Mutations in a helical minibinder directed at a PhyR sigma4 domain-containing protein

Target, from Hyphomonas sp., possibly one domain of the full protein: MWVDLVSENVQRLRAYAGMALGSQERGDAAVHAALAKILTLHVSQTPDRLLLFGLVDREIVRASRKQVPFFPKASPLGALTPLERRAVLLRVTHGFTEEEAGEILSLPAKDVKTVLDAAGLKNARLARQLRPPRPARRRGSSGE

Starting binder, 64 residues: DFFEEYKERFKNGFDWLLRVLKKAYKKFDPDSPEAKFYKRLIKILERNKDYYDEEFKKYKKIFE

Predicted starting complex, target first:
């Protein structure tokens, strides 16, 4: 059910939107707008976590077009573009794969990788967090 | 600390969001699916209001 999925994720959604917009008040407004849309669409769609984050992401984009997010220079995300911030938050903070983040952002996974690589060039701590997993040793040999 | 100031805004925004959800709940027929959705969400959020700190620990770990 949508209510269970929303309840399980609402604090994650608020953190994502607040950090993406540089304003927790604006982030919470975006989350509320997304929840209102779920209520109008719920009969036609199976509850899905990627769809839920995608609905919030669309409200983040709408809010950004009306007023560009402000990030202080000292802020950890301050040097990043709006798309880089969203991709970094999804990949590093919320643990989505590049494919999953691509679904949320409406981008191919390769474009998400390009955005994340660009973000990593701007911040060495992010570059470490974004490193691919080391190749696995022989036991499944499937390394990623 | 930078993240402590942001955490305080996150906490204050939770109270605002809860108020907005309660106001939206009152607009619907109590027996409607919309009212049931809001009522359950409000109840769960009130029970779990102290869990929002976990999200900001993740941000501190990434950027500290």
């Amino acid at each position: 059910m949508w209510v269970d999925l929303v309840s399980e994720n609402v604090q994650r959604l608020r953190a994502y939107a607040g950090m993406a917009l540089g304003s927790q008040e604006r982030g919470d407004a975006a989350v509320h707008a997304a929840l209102a849309k779920i209520l109008t669409l719920h009969v036609s769609q199976t509850p899905d976590r990627l769809l839920l984050f995608g609905l919030v992401d669309r409200e983040i984009v709408r809010a950004s077009r009306k007023q560009v997010p402000f990030f202080p220079k000292a802020s950890p995300l301050g040097a990043l573009t709006p798309l880089e911030r969203r991709a970094v938050l999804l990949r590093v903070t919320h643990g989505f794969t590049e494919e999953e983040a691509g679904e949320i952002l409406s981008l191919p996974a390769k474009d998400v990788k390009t955005v994340l690589d660009a973000a990593g060039l701007k911040n060495a701590r992010l570059a470490r967090q974004l490193r691919p997993p080391r190749p696995a040793r022989r036991r499944g040999s499937s390394g990623e | 600390d930078f993240f402590e100031e942001y955490k305080e805004r996150f906490k204050n925004g939770f109270d605002w969001l809860l108020r907005v959800l309660k106001k939206a709940y009152k607009k619907f027929d109590p027996d409607s699916p919309e009212a049931k959705f809001y009522k359950r969400l409000i109840k769960i959020l009130e029970r779990n209001k102290d869990y929002y700190d976990e999200e900001f620990k993740k941000y501190k770990k990434i950027f500290e």

The site was mostly helical. The binder's first helix crossed target Arg14, Met19, Gln24 and His32, its second covered target Val3, Val6, Val10 and Leu39, and its third ran from target Ala15 toward Pro76, Val92 and Arg125. All structures and binding effects were computed, not measured, and may be mistaken. Each mutant was compared with the parent sequence, the best design up to that point. Residues belong to the binder unless assigned to the target.

Threonine in place of Tyr6, histidine in place of Leu21 and asparagine in place of Ile62, all within the binding region, were predicted to disfavor binding. No reliable complex emerged. Tyr6 had hydrogen-bonded to the backbone of target Met19, Leu21 had grazed target His32, and Ile62 had rested on target Val92 and Thr93. Smaller or more polar side chains may have covered these surfaces poorly.

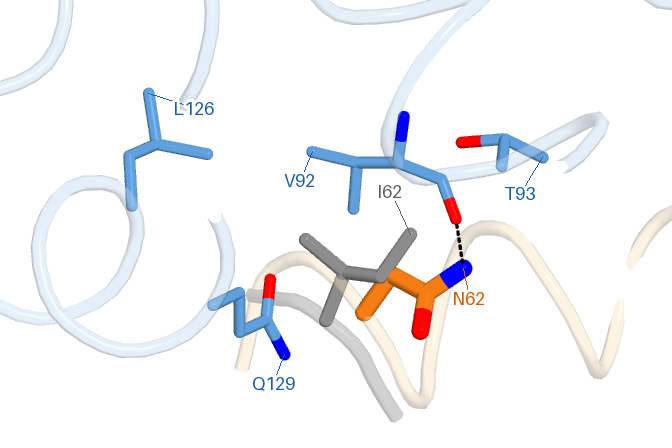
Asparagine in place of Ile62 near target Val92 and Thr93, with the old side chain gray, the new one orange and target residues blue. Here and below, any dashes link polar atoms that lie close in one sampled model; the discussion ignores those that don't recur across predictions.

With phenylalanine in place of Arg40, asparagine in place of Phe63 and methionine in place of Glu64, the binder was expected to underperform the parent sequence. Its placement became uncertain. The mutations removed both Arg40's salt bridge with target Asp4 and the ring lying against target Pro76 and Leu77, and their effects could not be separated.

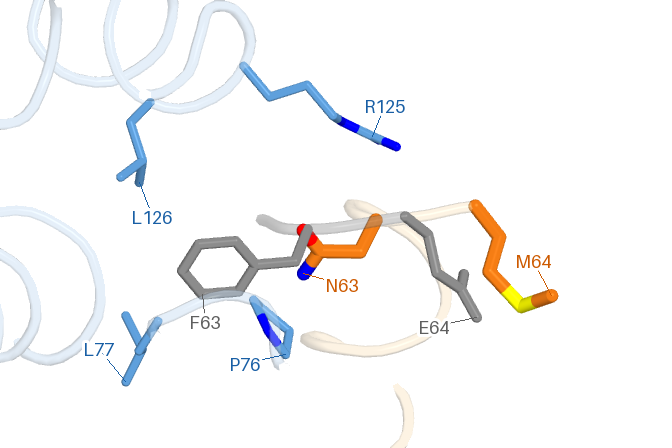
Asparagine in place of Phe63 and methionine in place of Glu64, overlaid on the parent's pose near target Pro76, Leu77 and Arg125.

Our calculations indicated that alanine in place of Gly13, methionine in place of Tyr38 and tyrosine in place of Lys58 together disfavored complex formation. No dependable pose was found. Removing Lys58 should have eased repulsion from target Arg12, but crowding at Gly13, near target Arg14 and Asp28, or losing the ring against target Leu39 may have outweighed this.

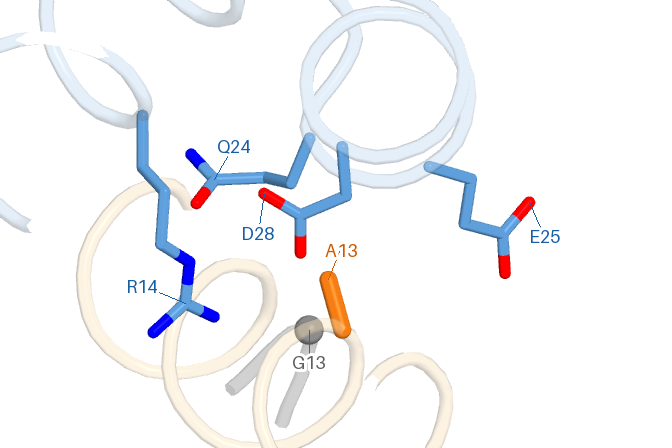
Alanine in place of Gly13, with target Arg14, Gln24, Glu25 and Asp28.

For lysine in place of Arg40, threonine in place of Asn48 and glutamate in place of Lys49, the predicted call was better. Lys40 kept the contact with target Val3 but not the salt bridge with target Asp4. In the loop, Thr48 only brushed target Gln11 and Glu49 had no steady partner. Phe10 gained contact with target Gln11, yet the contacts offered no clear explanation. This mutant became the parent sequence.

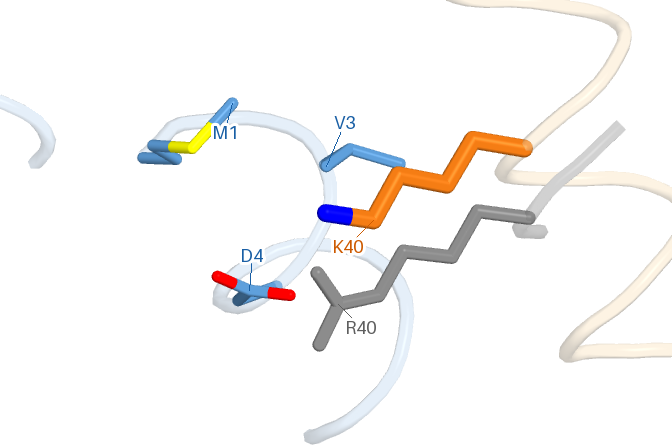
Lysine in place of Arg40, with target Met1, Val3 and Asp4.

Given glycine in place of Tyr52, the binder was predicted to associate with the target more readily than the parent sequence. The loop tyrosine had leaned on target Gln11, which glycine scarcely reached. However, the backbone of Asp50 now hydrogen-bonded to that glutamine, and Leu41 met target Ser7. Glycine's small size and flexibility perhaps let the loop settle more favorably. The mutation was carried forward.

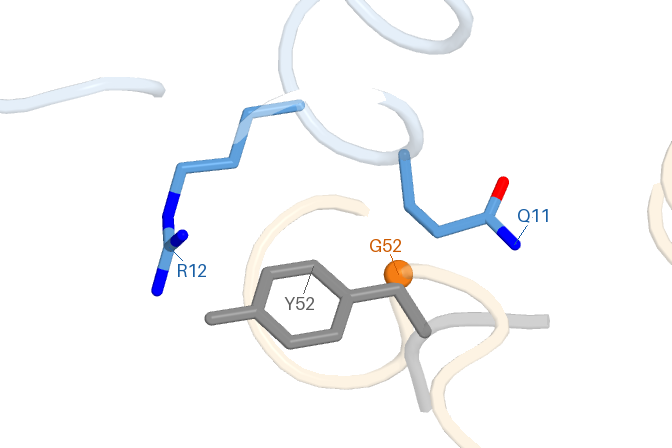
Glycine in place of Tyr52, with target Gln11 and Arg12.

Aspartate in place of Arg9, in the first helix, had a neutral predicted influence on binding. Arg9 had formed a salt bridge with target Glu25, whereas aspartate merely skimmed target Gln24. That ion pair apparently contributed little, as is common for exposed charges. The parent sequence was retained.

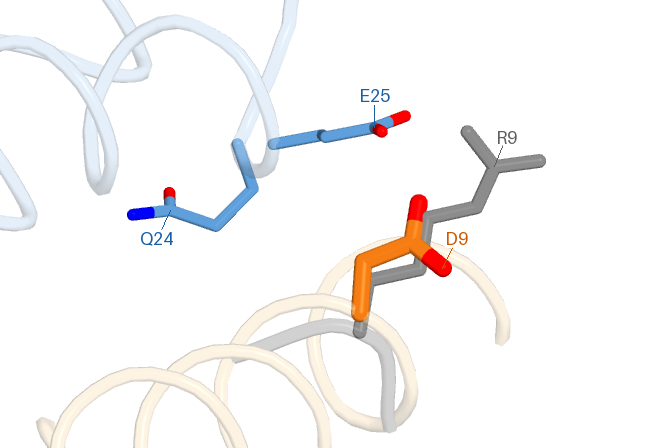
Aspartate in place of Arg9, with target Gln24 and Glu25.

With tyrosine in place of Phe10, alanine in place of Phe14 and glutamate in place of Tyr51, the binder was expected to fall far short of the parent sequence. The complex could not be modelled with confidence. Phe10 had nestled among target Gln11, Arg14, Ala15 and Gln24, and Phe14 against target Gln11 and Arg14, while Tyr51 was peripheral. Altering both neighboring phenylalanines probably disrupted a shared patch.

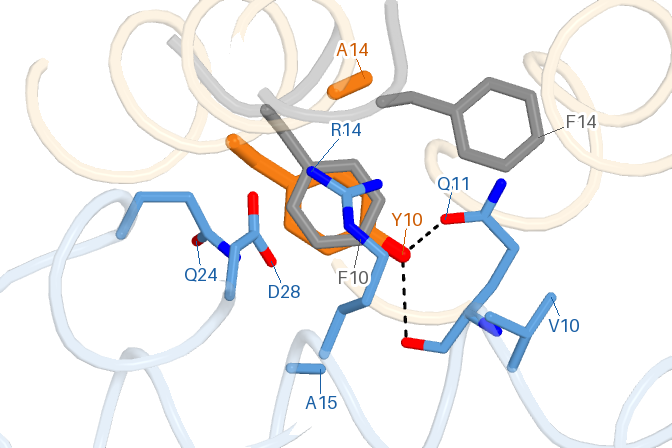
Tyrosine in place of Phe10 and alanine in place of Phe14, with target Gln11, Arg14, Ala15 and Gln24.

Our calculations indicated that tyrosine in place of Phe10, aspartate in place of Glu55 and glutamine in place of Glu64 strongly disfavored complex formation. Again no credible arrangement appeared. Glu55 had paired with target Arg12, and Glu64 had bonded to target Arg125 through its backbone, which glutamine could also do. Suspicion fell on the recurring Tyr10, whose hydroxyl needs extra room and a polar partner.

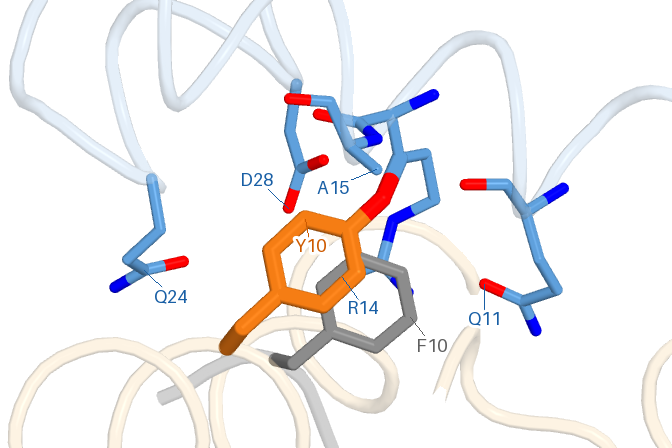
Tyrosine in place of Phe10, with target Gln11, Arg14, Ala15 and Gln24.

For isoleucine in place of Thr48, the predicted call was no difference. The larger loop residue made only glancing contact with target Ser7, Val10 and Gln11, while Leu41 slipped away from target Ser7. The added hydrophobic surface seemingly found little to bury against, and threonine was kept.

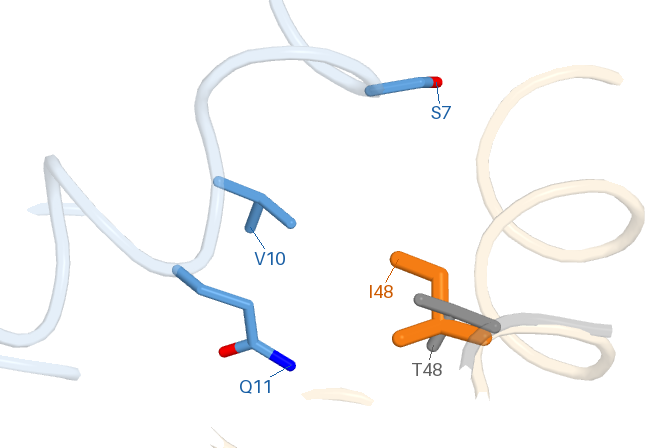
Isoleucine in place of Thr48, with target Ser7, Val10 and Gln11.

Given tyrosine in place of Phe10, lysine in place of Leu41 and leucine in place of Phe63, the binder was predicted to associate much less readily than the parent sequence. It had no well-defined position on the target. Besides repeating Tyr10, this mutant put a charge where Leu41 had covered target Val3, Val6 and Ser7, and removed the ring beside target Ser75 and Pro76. Any of these could have contributed.

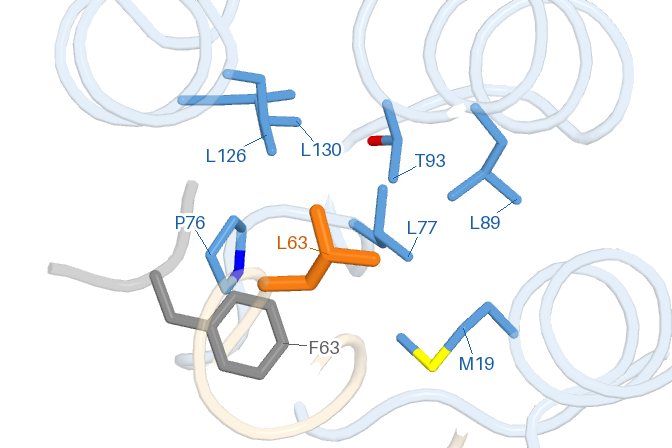
Leucine in place of Phe63, with target residues including Met19, Pro76 and Leu77.

Glutamine in place of Phe14, methionine in place of Lys40 and leucine in place of Ile62 were together predicted to disfavor binding strongly. Gln14 hydrogen-bonded to target Gln11 but gave up the ring's contact with target Arg14. Met40 still met target Val3, while Leu62 hovered loosely where isoleucine had fitted against target Val92 and Leu126. Phe37 and Leu41 also lost contacts, suggesting that one new hydrogen bond could not offset looser packing.

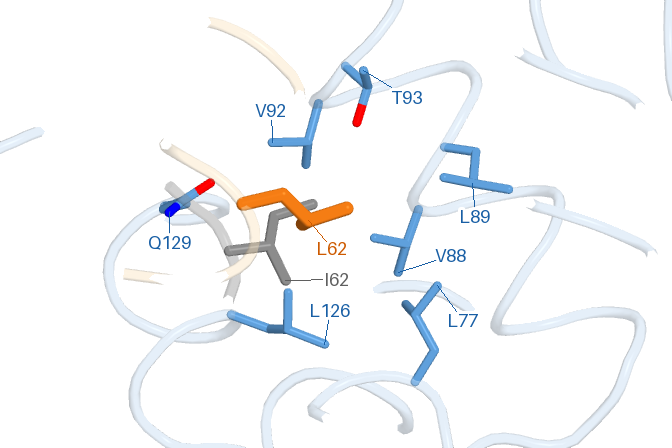
Leucine in place of Ile62, with target residues including Val92, Thr93 and Leu126.

With glutamine in place of Tyr6, phenylalanine in place of Leu45 and aspartate in place of Glu55, the binder was expected to outbind the parent sequence. Gln6 stayed against target Met19 and hydrogen-bonded to the backbone of target Gly18, replacing tyrosine's bond to target Gln24. Phe45 covered target Ser7, which Leu41 released, as well as target Val10. Asp55 preserved the salt bridge with target Arg12, and Phe2 gained target Met19, Phe71 and Ser75. No mutation could be credited alone, and all three entered the parent sequence.

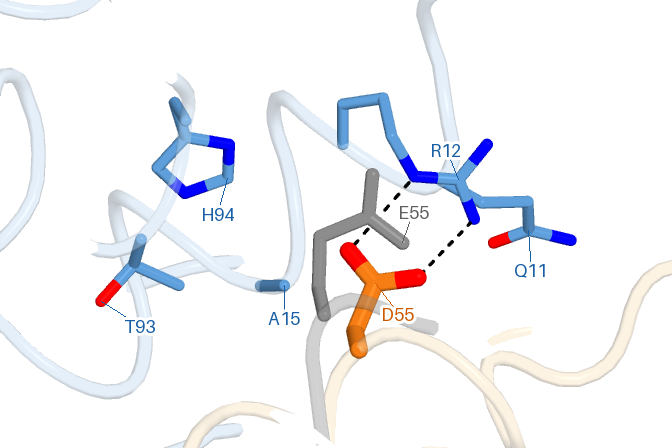
Aspartate in place of Glu55, with target residues including Gln11, Arg12 and Ala15.

Our calculations indicated that tyrosine in place of Phe10, tyrosine in place of Asp53 and isoleucine in place of Phe56 strongly disfavored complex formation. Tyr10 found a hydrogen bond to the backbone of target Gln11, but Phe14 lost its hold on that residue, and Phe2 left target Pro76. Tyr53 made no lasting contact, and Ile56 remained on target Met19. Tyr10 may have displaced its neighbor, although it was never tested alone.

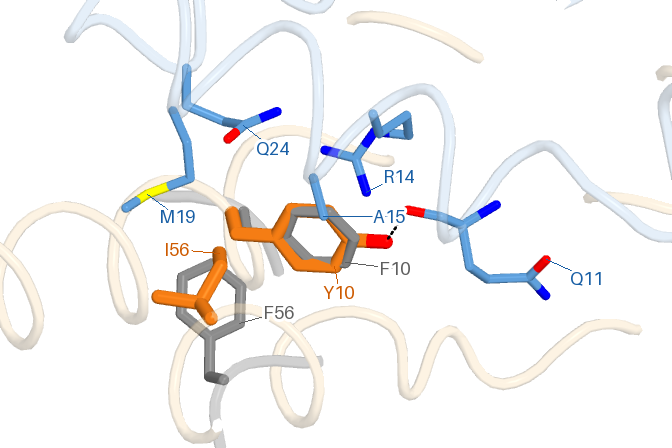
Tyrosine in place of Phe10 and isoleucine in place of Phe56, with target Gln11, Arg14, Met19 and Gln24.

For glycine in place of Phe14, the predicted call was far worse. The ring had lain against target Gln11 and Arg14, and glycine hardly reached the latter. Asp50 also lost its hydrogen bond to target Gln11, and new contacts from Phe45, Tyr51 and Tyr59 did not compensate. Together with the alanine and glutamine mutants, this suggested a need for the large nonpolar ring, though glycine may also have weakened the helix.

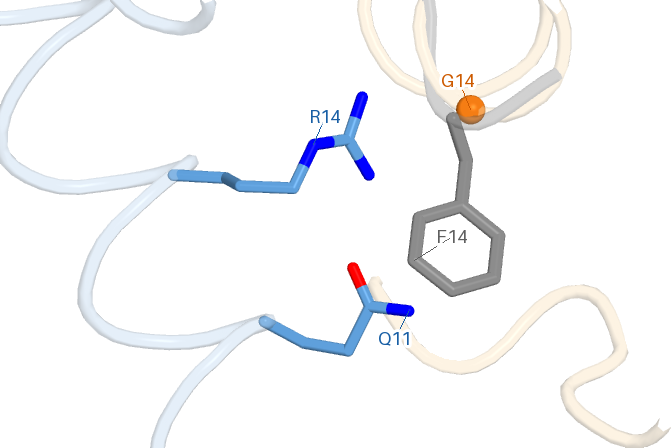
Glycine in place of Phe14, with target Gln11 and Arg14.

Given leucine in place of Gly13, the binder was predicted to associate much less readily than the parent sequence. No trustworthy pose remained. Glycine had sat near target Arg14 and Asp28 with little direct contact, so its value probably lay in letting the helix approach closely, leaving no room for leucine.

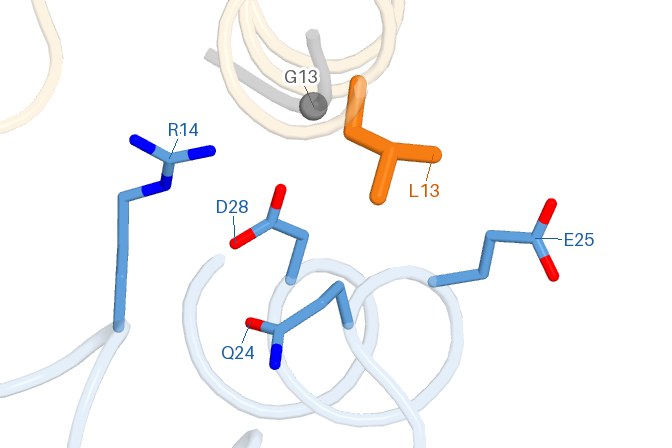
Leucine in place of Gly13, with target Arg14, Gln24, Glu25 and Asp28.

Arginine in place of Gln6, alanine in place of Gly13 and phenylalanine in place of Ile44, all within the binding region, were predicted to disfavor binding strongly. Arg6 stayed on target Met19 but lost the bond to target Gly18, and Phe44 met target Ser7 as isoleucine had. Ala13 pressed against target Gln24, while Phe2, Phe14 and Leu17 each shed contacts. Even a methyl group there may have nudged the first helix outward.

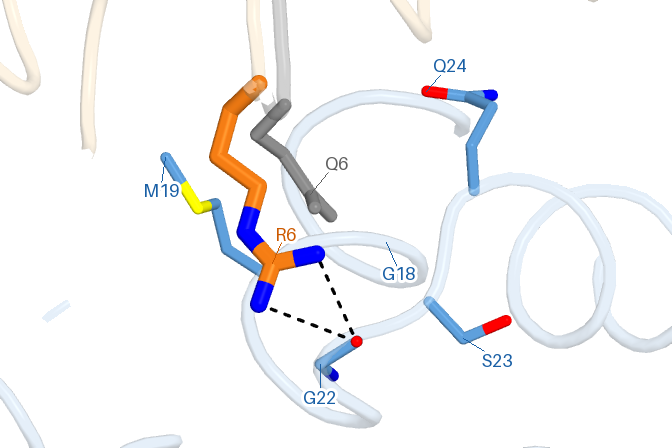
Arginine in place of Gln6, with target residues including Gly18, Met19 and Gln24.

With threonine in place of Arg9, asparagine in place of Gly13 and glutamine in place of Ile62, the binder was expected to trail the parent sequence by a wide margin. Thr9 stayed peripheral. Asn13 hydrogen-bonded to target Asp28, and Gln62 to target Thr93 and the backbone of target Val92. Yet Phe14 and Leu17 again parted from target Gln11 and His32, and Leu41 from target Val3. The new polar bonds apparently did not repay the disturbed packing.

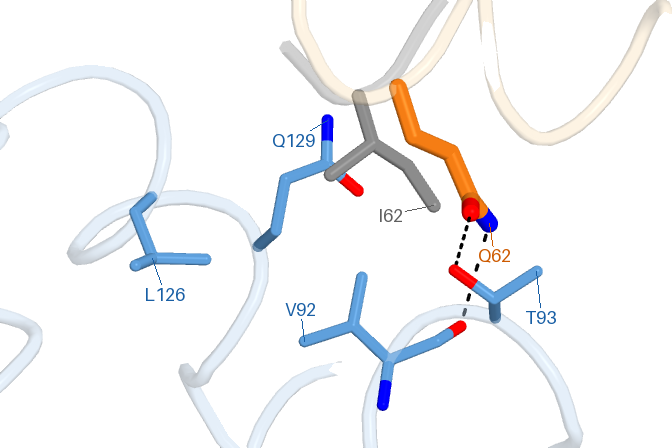
Glutamine in place of Ile62, with target Val92, Thr93, Leu126 and Gln129.

Our calculations indicated that leucine in place of Phe63 disfavored complex formation. Leucine still met target Pro76 and Leu77 but no longer reached target Val88. Tyr59 gained hydrogen bonds, while Gln6 and Phe45 lost contacts. The larger ring probably filled this hydrophobic recess better, and it was retained.

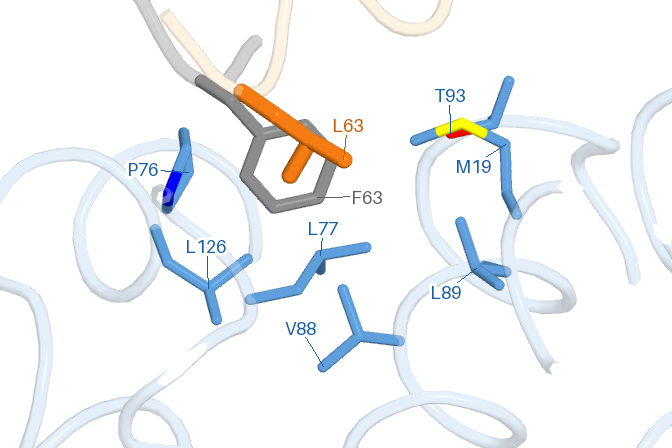
Leucine in place of Phe63, with target residues including Pro76, Leu77 and Val88.

The best design overall carried Gln6, Lys40, Phe45, Thr48, Glu49, Gly52 and Asp55. It was predicted to bind far better than the starting binder, with a confidently modelled interface.

Final sequence: DFFEEQKERFKNGFDWLLRVLKKAYKKFDPDSPEAKFYKKLIKIFERTEDYGDEDFKKYKKIFE

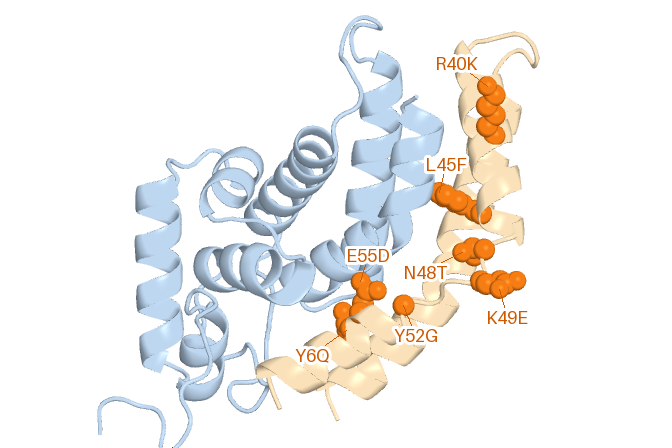
The whole final complex, with the target pale blue, the binder pale orange and side chains that differ from the start as orange spheres.

Overall, the predictions favored a closely seated first helix, with glycine at position 13 and phenylalanine at positions 10 and 14 against target Gln11 and Arg14. They also favored phenylalanine at position 63, beside target Pro76, Leu77 and Val88. Single mutations supported positions 13, 14 and 63, whereas the case for Phe10 and for Ile62, against target Val92, rested on combinations. In the final model, Phe2, Phe3, Phe56 and Tyr59 surrounded target Met19, and Phe37, Leu41 and Phe45 covered the largely nonpolar strip from target Val3 to Val10, though none was tested alone.

The favored design placed Gln6 by the backbone of target Gly18, acidic residues at positions 50 and 55 near target Arg12, and glycine at loop position 52. Positions 9 and 48 tolerated the single mutations tried. The predictions argued against adding a side chain at position 13, shrinking the rings at 14 and 63, using tyrosine at 10, or trading close packing for extra hydrogen bonds.